A cysteine, flanked by a methionine and a histidine and ringed by charged side chains, lay at the center of the binding site on the Immunity protein 30 domain-containing protein of an unclassified Prasinovirus.

The target had this sequence: MFNVLSNFSLTKIWAKMCHEKNYRDLLKLIEEGDYVELKSWGKEIVEYIDYEMRNETDNYLMYQIGSHKDHTKGRILFQIFKSVCDEMSPYHWSEIMALMGQSLMRASVEIQNIKLLEHAMCHVDEIYLERLLHEIDAPEVSKWYDENFIVT

The starting design was a 91-residue helical minibinder: SDEEEEEEIEDDKDFMKNAKEFVVKALKKVLSEDNDDTVEEYERQKRKAEKLLKIFEKWKEGASEELKPKFQKLIDLYQYFISELEKKINQ

Computed backbone of the complex, before any changes:
Amino acid sequence: MFNVLSNFSLTKIWAKMCHEKNYRDLLKLIEEGDYVELKSWGKEIVEYIDYEMRNETDNYLMYQIGSHKDHTKGRILFQIFKSVCDEMSPYHWSEIMALMGQSLMRASVEIQNIKLLEHAMCHVDEIYLERLLHEIDAPEVSKWYDENFIVT
Amino acid sequence: SDEEEEEEIEDDKDFMKNAKEFVVKALKKVLSEDNDDTVEEYERQKRKAEKLLKIFEKWKEGASEELKPKFQKLIDLYQYFISELEKKINQ
Repeated sequence: MFNVLSNFSLTKIWAKMCHEKNYRDLLKLIEEGDYVELKSWGKEIVEYIDYEMRNETDNYLMYQIGSHKDHTKGRILFQIFKSVCDEMSPYHWSEIMALMGQSLMRASVEIQNIKLLEHAMCHVDEIYLERLLHEIDAPEVSKWYDENFIVT
Repeated sequence: SDEEEEEEIEDDKDFMKNAKEFVVKALKKVLSEDNDDTVEEYERQKRKAEKLLKIFEKWKEGASEELKPKFQKLIDLYQYFISELEKKINQ
């Protein structure tokens, strides 16, 4: 005996499941670093990024990505967001990062994720990094900055 | 392991793609006749690009032999961008 749901019933169930995916679930997936599951949420990611582009906020998802304590997972999450936005967002990545790149850079400095900070440097004014190093006690980042950019 | 090596290769490619997309857009703006950026803005962009070049050299040093020429092309592109900025600064 087979449980038969019509195509429109399956579509309705699927729409309800996608509708119930929400901002809180995205934050949970980011915090857990579940990038495999997060890849399946491409539409939700793009919808929230596009919302953030239109509604400028103080606490972008990009900050949550950059704040991940596992530096490798944070970097992978960043690249998944970029990949999904490149494929599906009406905004170019450079436009997204013009608005949200400072949040990524600040998070990277706070958690001292140097590889992710280097990604952010492609998009963010270098004066902002200098400002952050005055504001935030990040000794590994300061050492890295001195070693790479201060001529002695 | 093969998985760790593939992850590092993918990160190298992503980093280069991000950096290239940015500089191509920035270069198009600098070369545009309608560009109204200030000399101060060109100087800021030049300082950032010079810092990125130092980072790219370190990424290239750690990259696989297959990817080193791609990193060198990225470095060459940023050096060209810097030279165009210098023209704007000194005009």

That cysteine, the target's Cys122, met both the first and the second helix of the binder. Each variant was built on the best design so far, here called the working design. All structures and effects on binding came from computation, and none from experiment.

The first variant combined F15H and K51Y. The binder's Phe15 had rested against the target's Glu118 and His119, while its Lys51 paired with Glu126 and lay along Tyr145 and Phe149. When these substitutions were modeled, the complex was greatly destabilized. No reliable binding geometry emerged, and the loss of either the nonpolar ring or the salt bridge could have been responsible.

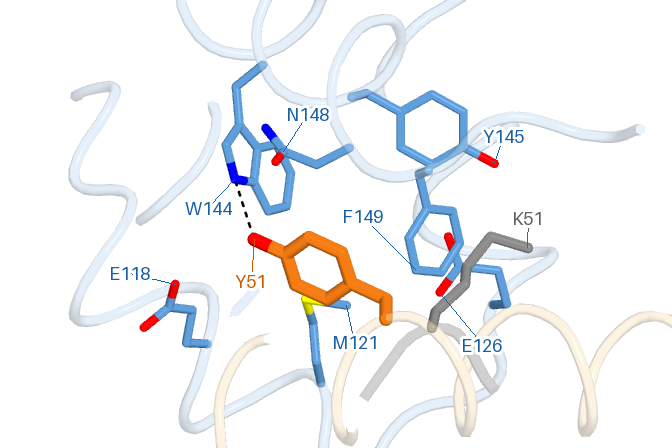
K51Y is shown near the target's Glu126, Tyr145 and Phe149, with the old side chain gray, the new one orange and target residues blue. In every panel, a dashed line is a polar contact in that particular model; the text follows the consensus of the predictions, so the two can differ.

I9A and K17E altered the first helix, where Ile9 had no lasting partner and Lys17 sat near the target's Lys82. The binder was predicted to hold more tightly than the working design, and both substitutions were kept. Neither new residue engaged the target steadily, so relief of repulsion between the lysines was a plausible cause, though I9A may have contributed.

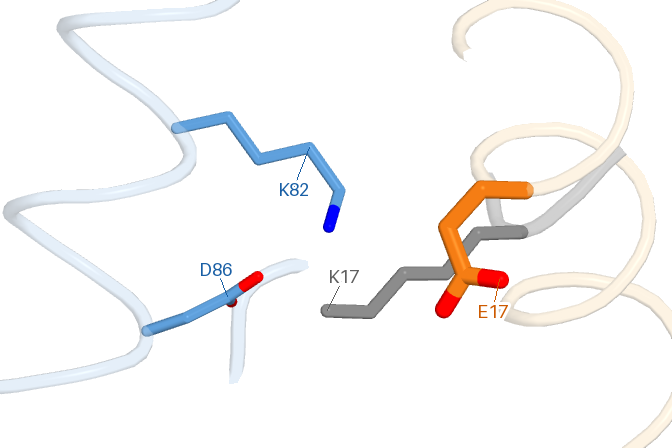
K17E is shown with the target's Lys82 and Asp86.

E21R reversed the charge of a glutamate that paired with the target's Lys82 but lay close to Asp86. With arginine in place, the binder underperformed the working design in predicted affinity. Arg21 now paired with Asp86 and faced the like charge of Lys82. The exchange was apparently unfavorable, despite added contacts that included a salt bridge from the binder's Asp14 to Lys82.

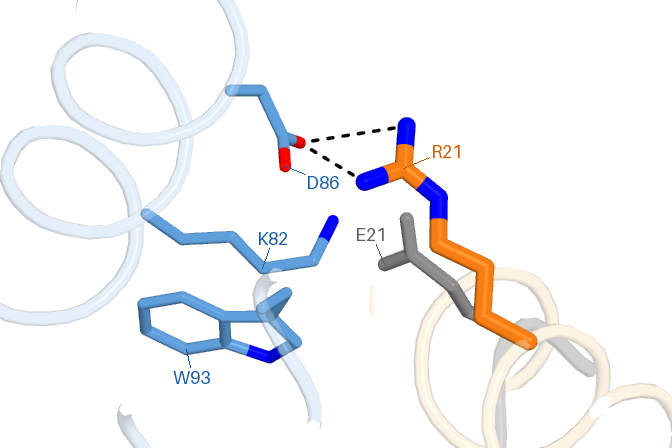
E21R is shown with the target's Lys82, Asp86 and Trp93.

F22H came with K58L. Phe22 had covered the target's Cys122 and His123, and Lys58 had grazed Asn148. The modeled complex was much less stable, and the binder could not be placed with confidence. A polar imidazole may have suited the cysteine less well than a phenyl ring.

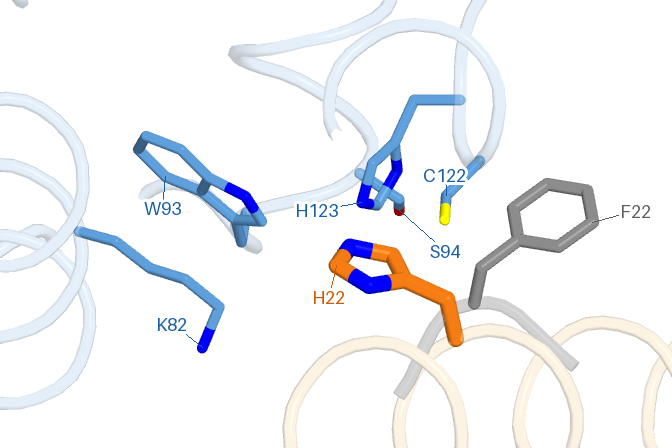
F22H is superimposed on the earlier design's pose, near the target's Cys122 and His123.

R47F and K51Y put aromatic rings on the second helix in place of residues that both formed salt bridges with the target's Glu126. Predicted binding was far looser, with no dependable pose to inspect. Both variants containing K51Y had thus fared badly, suggesting that Glu126 favored a positive partner there, although neither isolated the substitution.

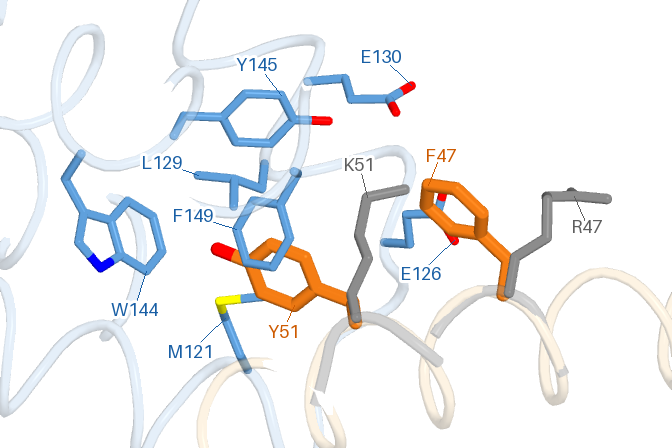
R47F and K51Y are superimposed on the earlier design's pose, near the target's Glu126, Glu130 and Tyr145.

F15I and K25R replaced the ring lying on the target's Glu118, His119 and Cys122, and the lysine hydrogen-bonded to Ser94. This binder fell far short of the working design in computed affinity, and its placement was uncertain. Branched isoleucine may have been unable to reproduce a flat aromatic surface, but an effect of K25R could not be excluded.

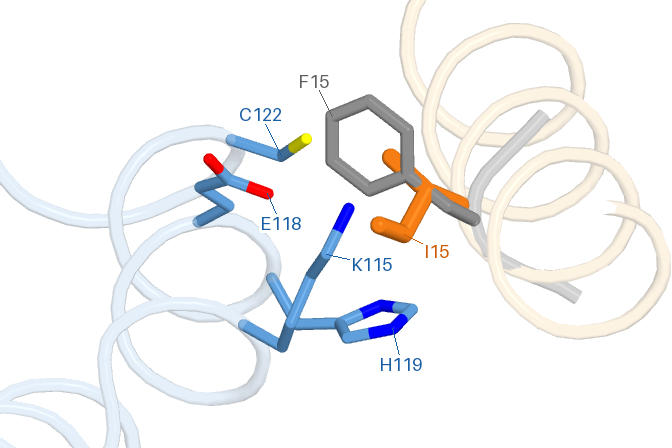
F15I is shown with the target's Glu118, His119 and Cys122.

E8Q and K29R changed first-helix residues that had no persistent contact with the target. When they were modeled, the complex was stabilized, and this variant became the working design. Gln8 brushed the target's Lys115, while Arg29 remained free. So faint a contact did not explain the gain.

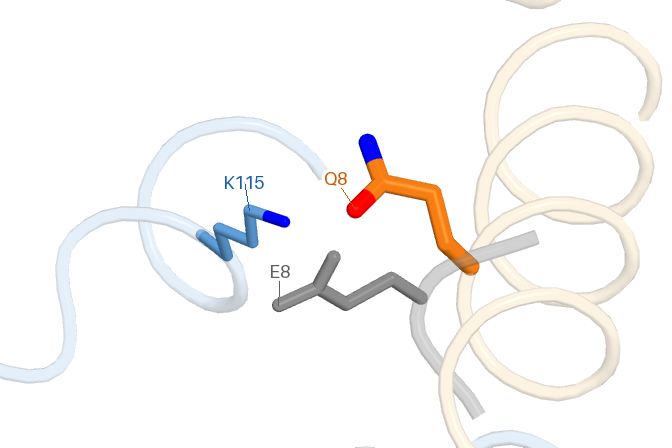
E8Q is shown with the target's Lys115.

D14H and E21Y removed the aspartate resting on the target's Gln79 and the glutamate paired with Lys82. The binder was expected to be much weaker than the working design. His14 nestled among the target's Phe78, Gln79, Lys82 and His119, but Tyr21 only skimmed His92, Trp93 and Ser94, and the binder's Phe22 parted from His123. The new packing probably could not repay the lost charge complementarity.

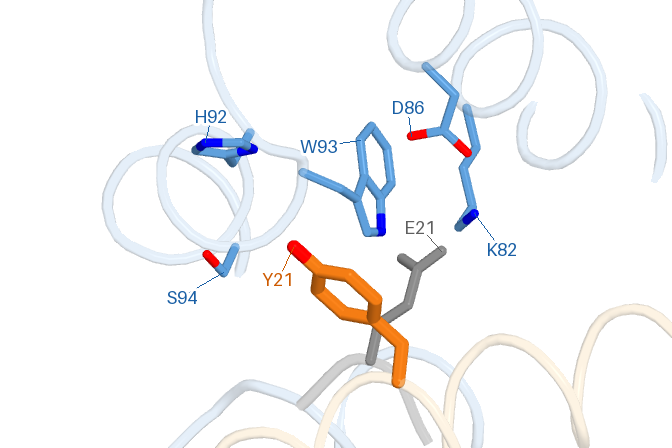
E21Y is shown with the target's Lys82, His92, Trp93 and Ser94.

F15Y and F22M changed both phenylalanines bordering the target's Cys122. With these in place, predicted binding dropped far below that of the working design, and no trustworthy arrangement was found. Although both substitutions were conservative, burying a hydroxyl or trading a rigid ring for a flexible chain may have been costly.

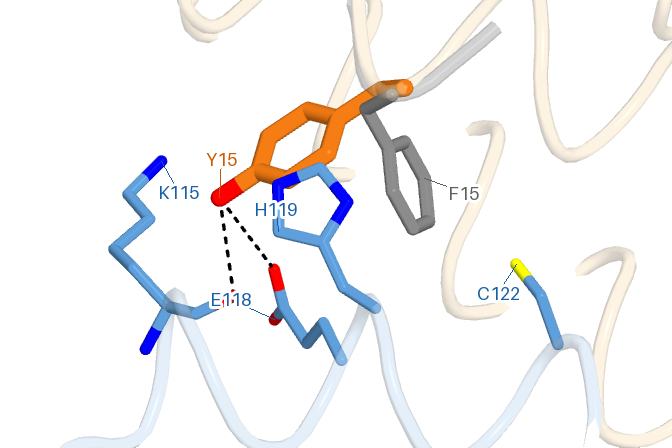
F15Y is shown with the target's Glu118, His119 and Cys122.

N18R was paired with S64N. Asn18 had hydrogen-bonded to the target's His119 and His123, whereas Ser64 lay in a loop without a target partner. In the model, the complex was strongly destabilized. Asn64 stayed unengaged and Arg18 reached the target's Asp86, but the binder's Glu21 lost its bridge to Lys82, and its Phe15 left Glu118. The long arginine seemed to disrupt a region that had accommodated a compact amide.

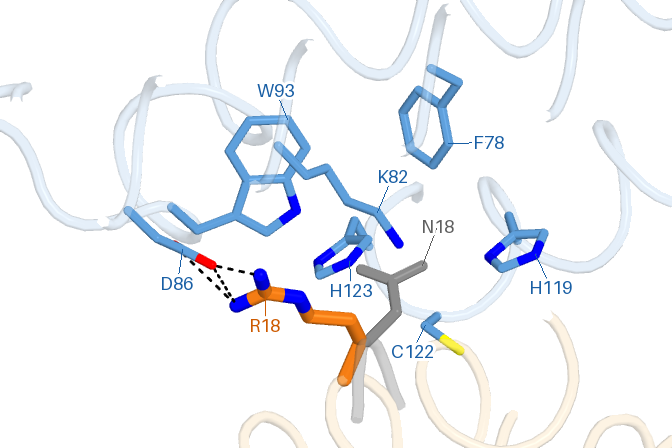
N18R is shown with the target's Lys82, Asp86, His119 and His123.

W59R, made alone, replaced a second-helix tryptophan that leaned on the target's Glu118 and hydrogen-bonded to it. Binding was predicted to tighten, and the substitution was carried forward. Arg59 formed a salt bridge with the same glutamate, whose carboxylate presumably preferred a charged partner to a neutral indole.

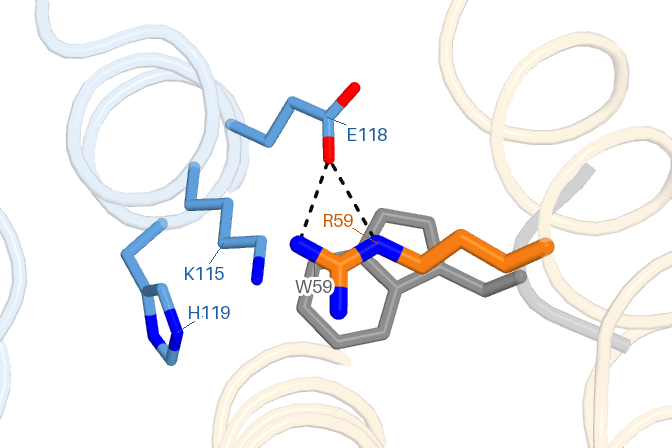
W59R is shown with the target's Lys115, Glu118 and His119.

D34N and K58L altered a loop aspartate with no regular target contact and the lysine at the fringe of the target's Asn148. The variant roughly matched the working design in predicted affinity and was not adopted. Asn34 found no partner, and Leu58 settled against Asn148, a polar residue that probably offered little hydrophobic reward.

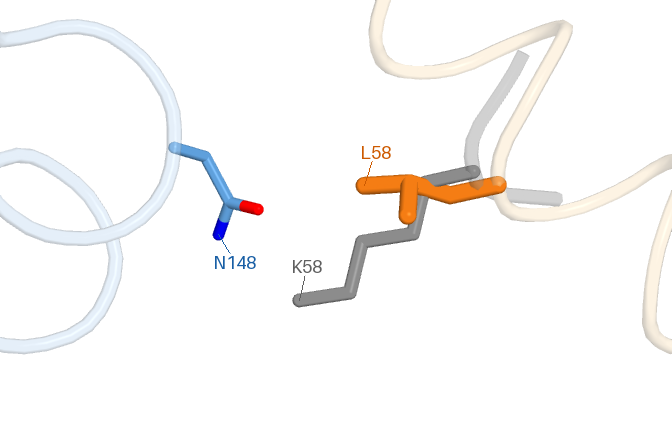
K58L is shown with the target's Asn148.

K25E and F56L replaced the lysine bonded to the target's Ser94 and a phenylalanine that made no steady contact. The modeled stability of the complex was essentially unaffected, so the working design stood. Neither new residue held the target, suggesting that the Ser94 bond was dispensable. The binder's Phe22 also lost contact with Cys122 and His123, perhaps offset by new packing of its Lys48 on Cys122 and its Lys51 on Met121.

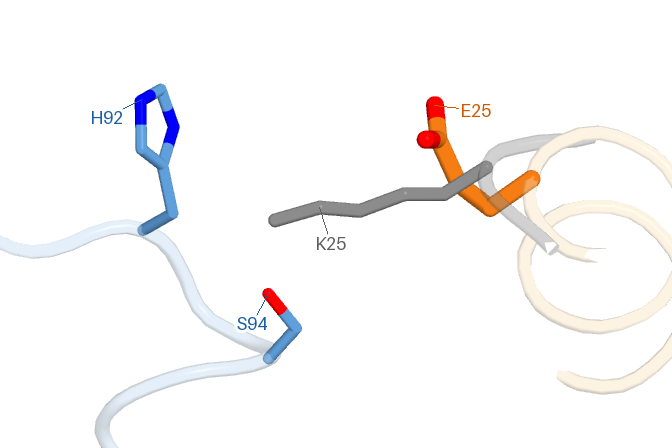
K25E is shown with the target's His92 and Ser94.

E6A and S83G fell in the first and third helices, at positions lacking stable target contacts. Predicted binding was on par with the working design, and neither was retained. Both positions remained outside the interface, and added packing of the binder's Arg47 against Glu126 made no evident difference.

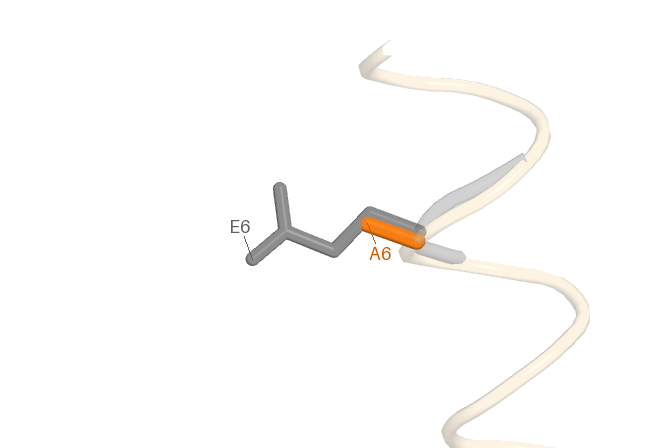
E6A is shown with no target residue near enough to draw.

K58L, beside the target's Asn148, was tried again with E86Q, at an unengaged third-helix position. The binder about equaled the working design in computed affinity and was set aside. Leu58 scarcely reached Asn148 and Gln86 gained no partner, consistent with peripheral roles for both.

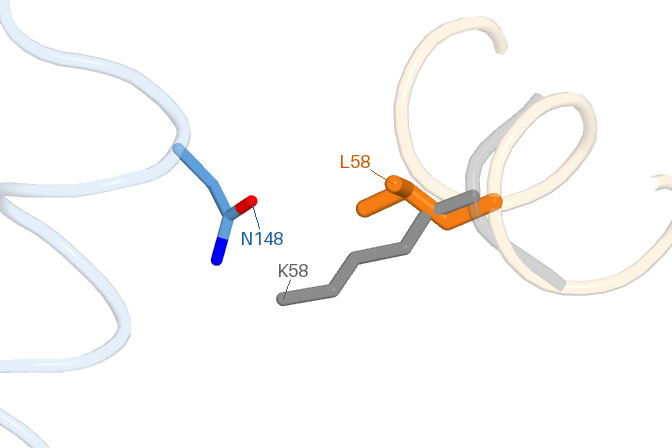
K58L is shown beside the target's Asn148.

R44K and K48N shortened neighboring side chains on the second helix. Arg44 had paired with the target's Asp125, and Lys48 had bonded to the Cys122 backbone while lying against Glu126. When they were modeled, the complex was about as stable as before, and they were not kept. Lys44 touched Asp125, Asn48 bonded to the Glu126 backbone, and the binder's Arg47 took up a bridge to Asp125, which may have compensated.

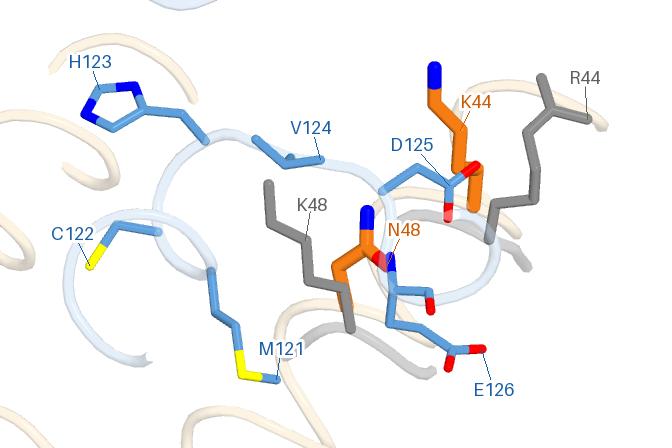
R44K and K48N are shown with the target's Cys122, Asp125 and Glu126.

The best design overall carried E8Q, I9A, K17E, K29R and W59R. Its interface was confidently modeled, and its predicted binding was far better than that of the starting design.

Its sequence was: SDEEEEEQAEDDKDFMENAKEFVVKALKRVLSEDNDDTVEEYERQKRKAEKLLKIFEKRKEGASEELKPKFQKLIDLYQYFISELEKKINQ

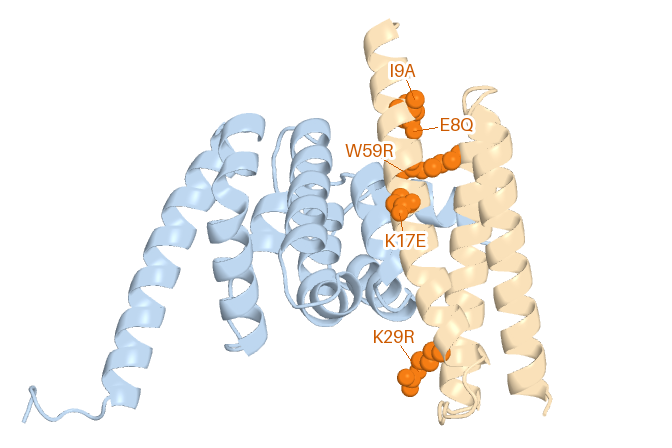
The final complex is shown with the target pale blue, the binder pale orange and the side chains changed from the start as orange spheres.

The predictions favored a nonpolar center surrounded by matched charges. The binder's Phe15, Phe22, Leu52 and Ile55 covered the target surface from Glu118 to His123, and its compact Asn18 hydrogen-bonded to His119. Acidic residues at binder positions 11, 14 and 21 met the target's Arg75 and Lys82. Basic residues at positions 44, 47, 51 and 59 met its Asp125, Glu126, Glu130 and Glu118, with arginine at 59 the only gain traced to a single substitution. Positions 25, 44, 48 and 58 tolerated some change.

The predictions disfavored positive charge near the target's Lys82, most clearly at binder position 21. They also argued against replacing the binder's Phe15 or Phe22, putting arginine at 18, or exchanging its salt-bridging side chains for aromatic rings, although that evidence came entirely from paired substitutions.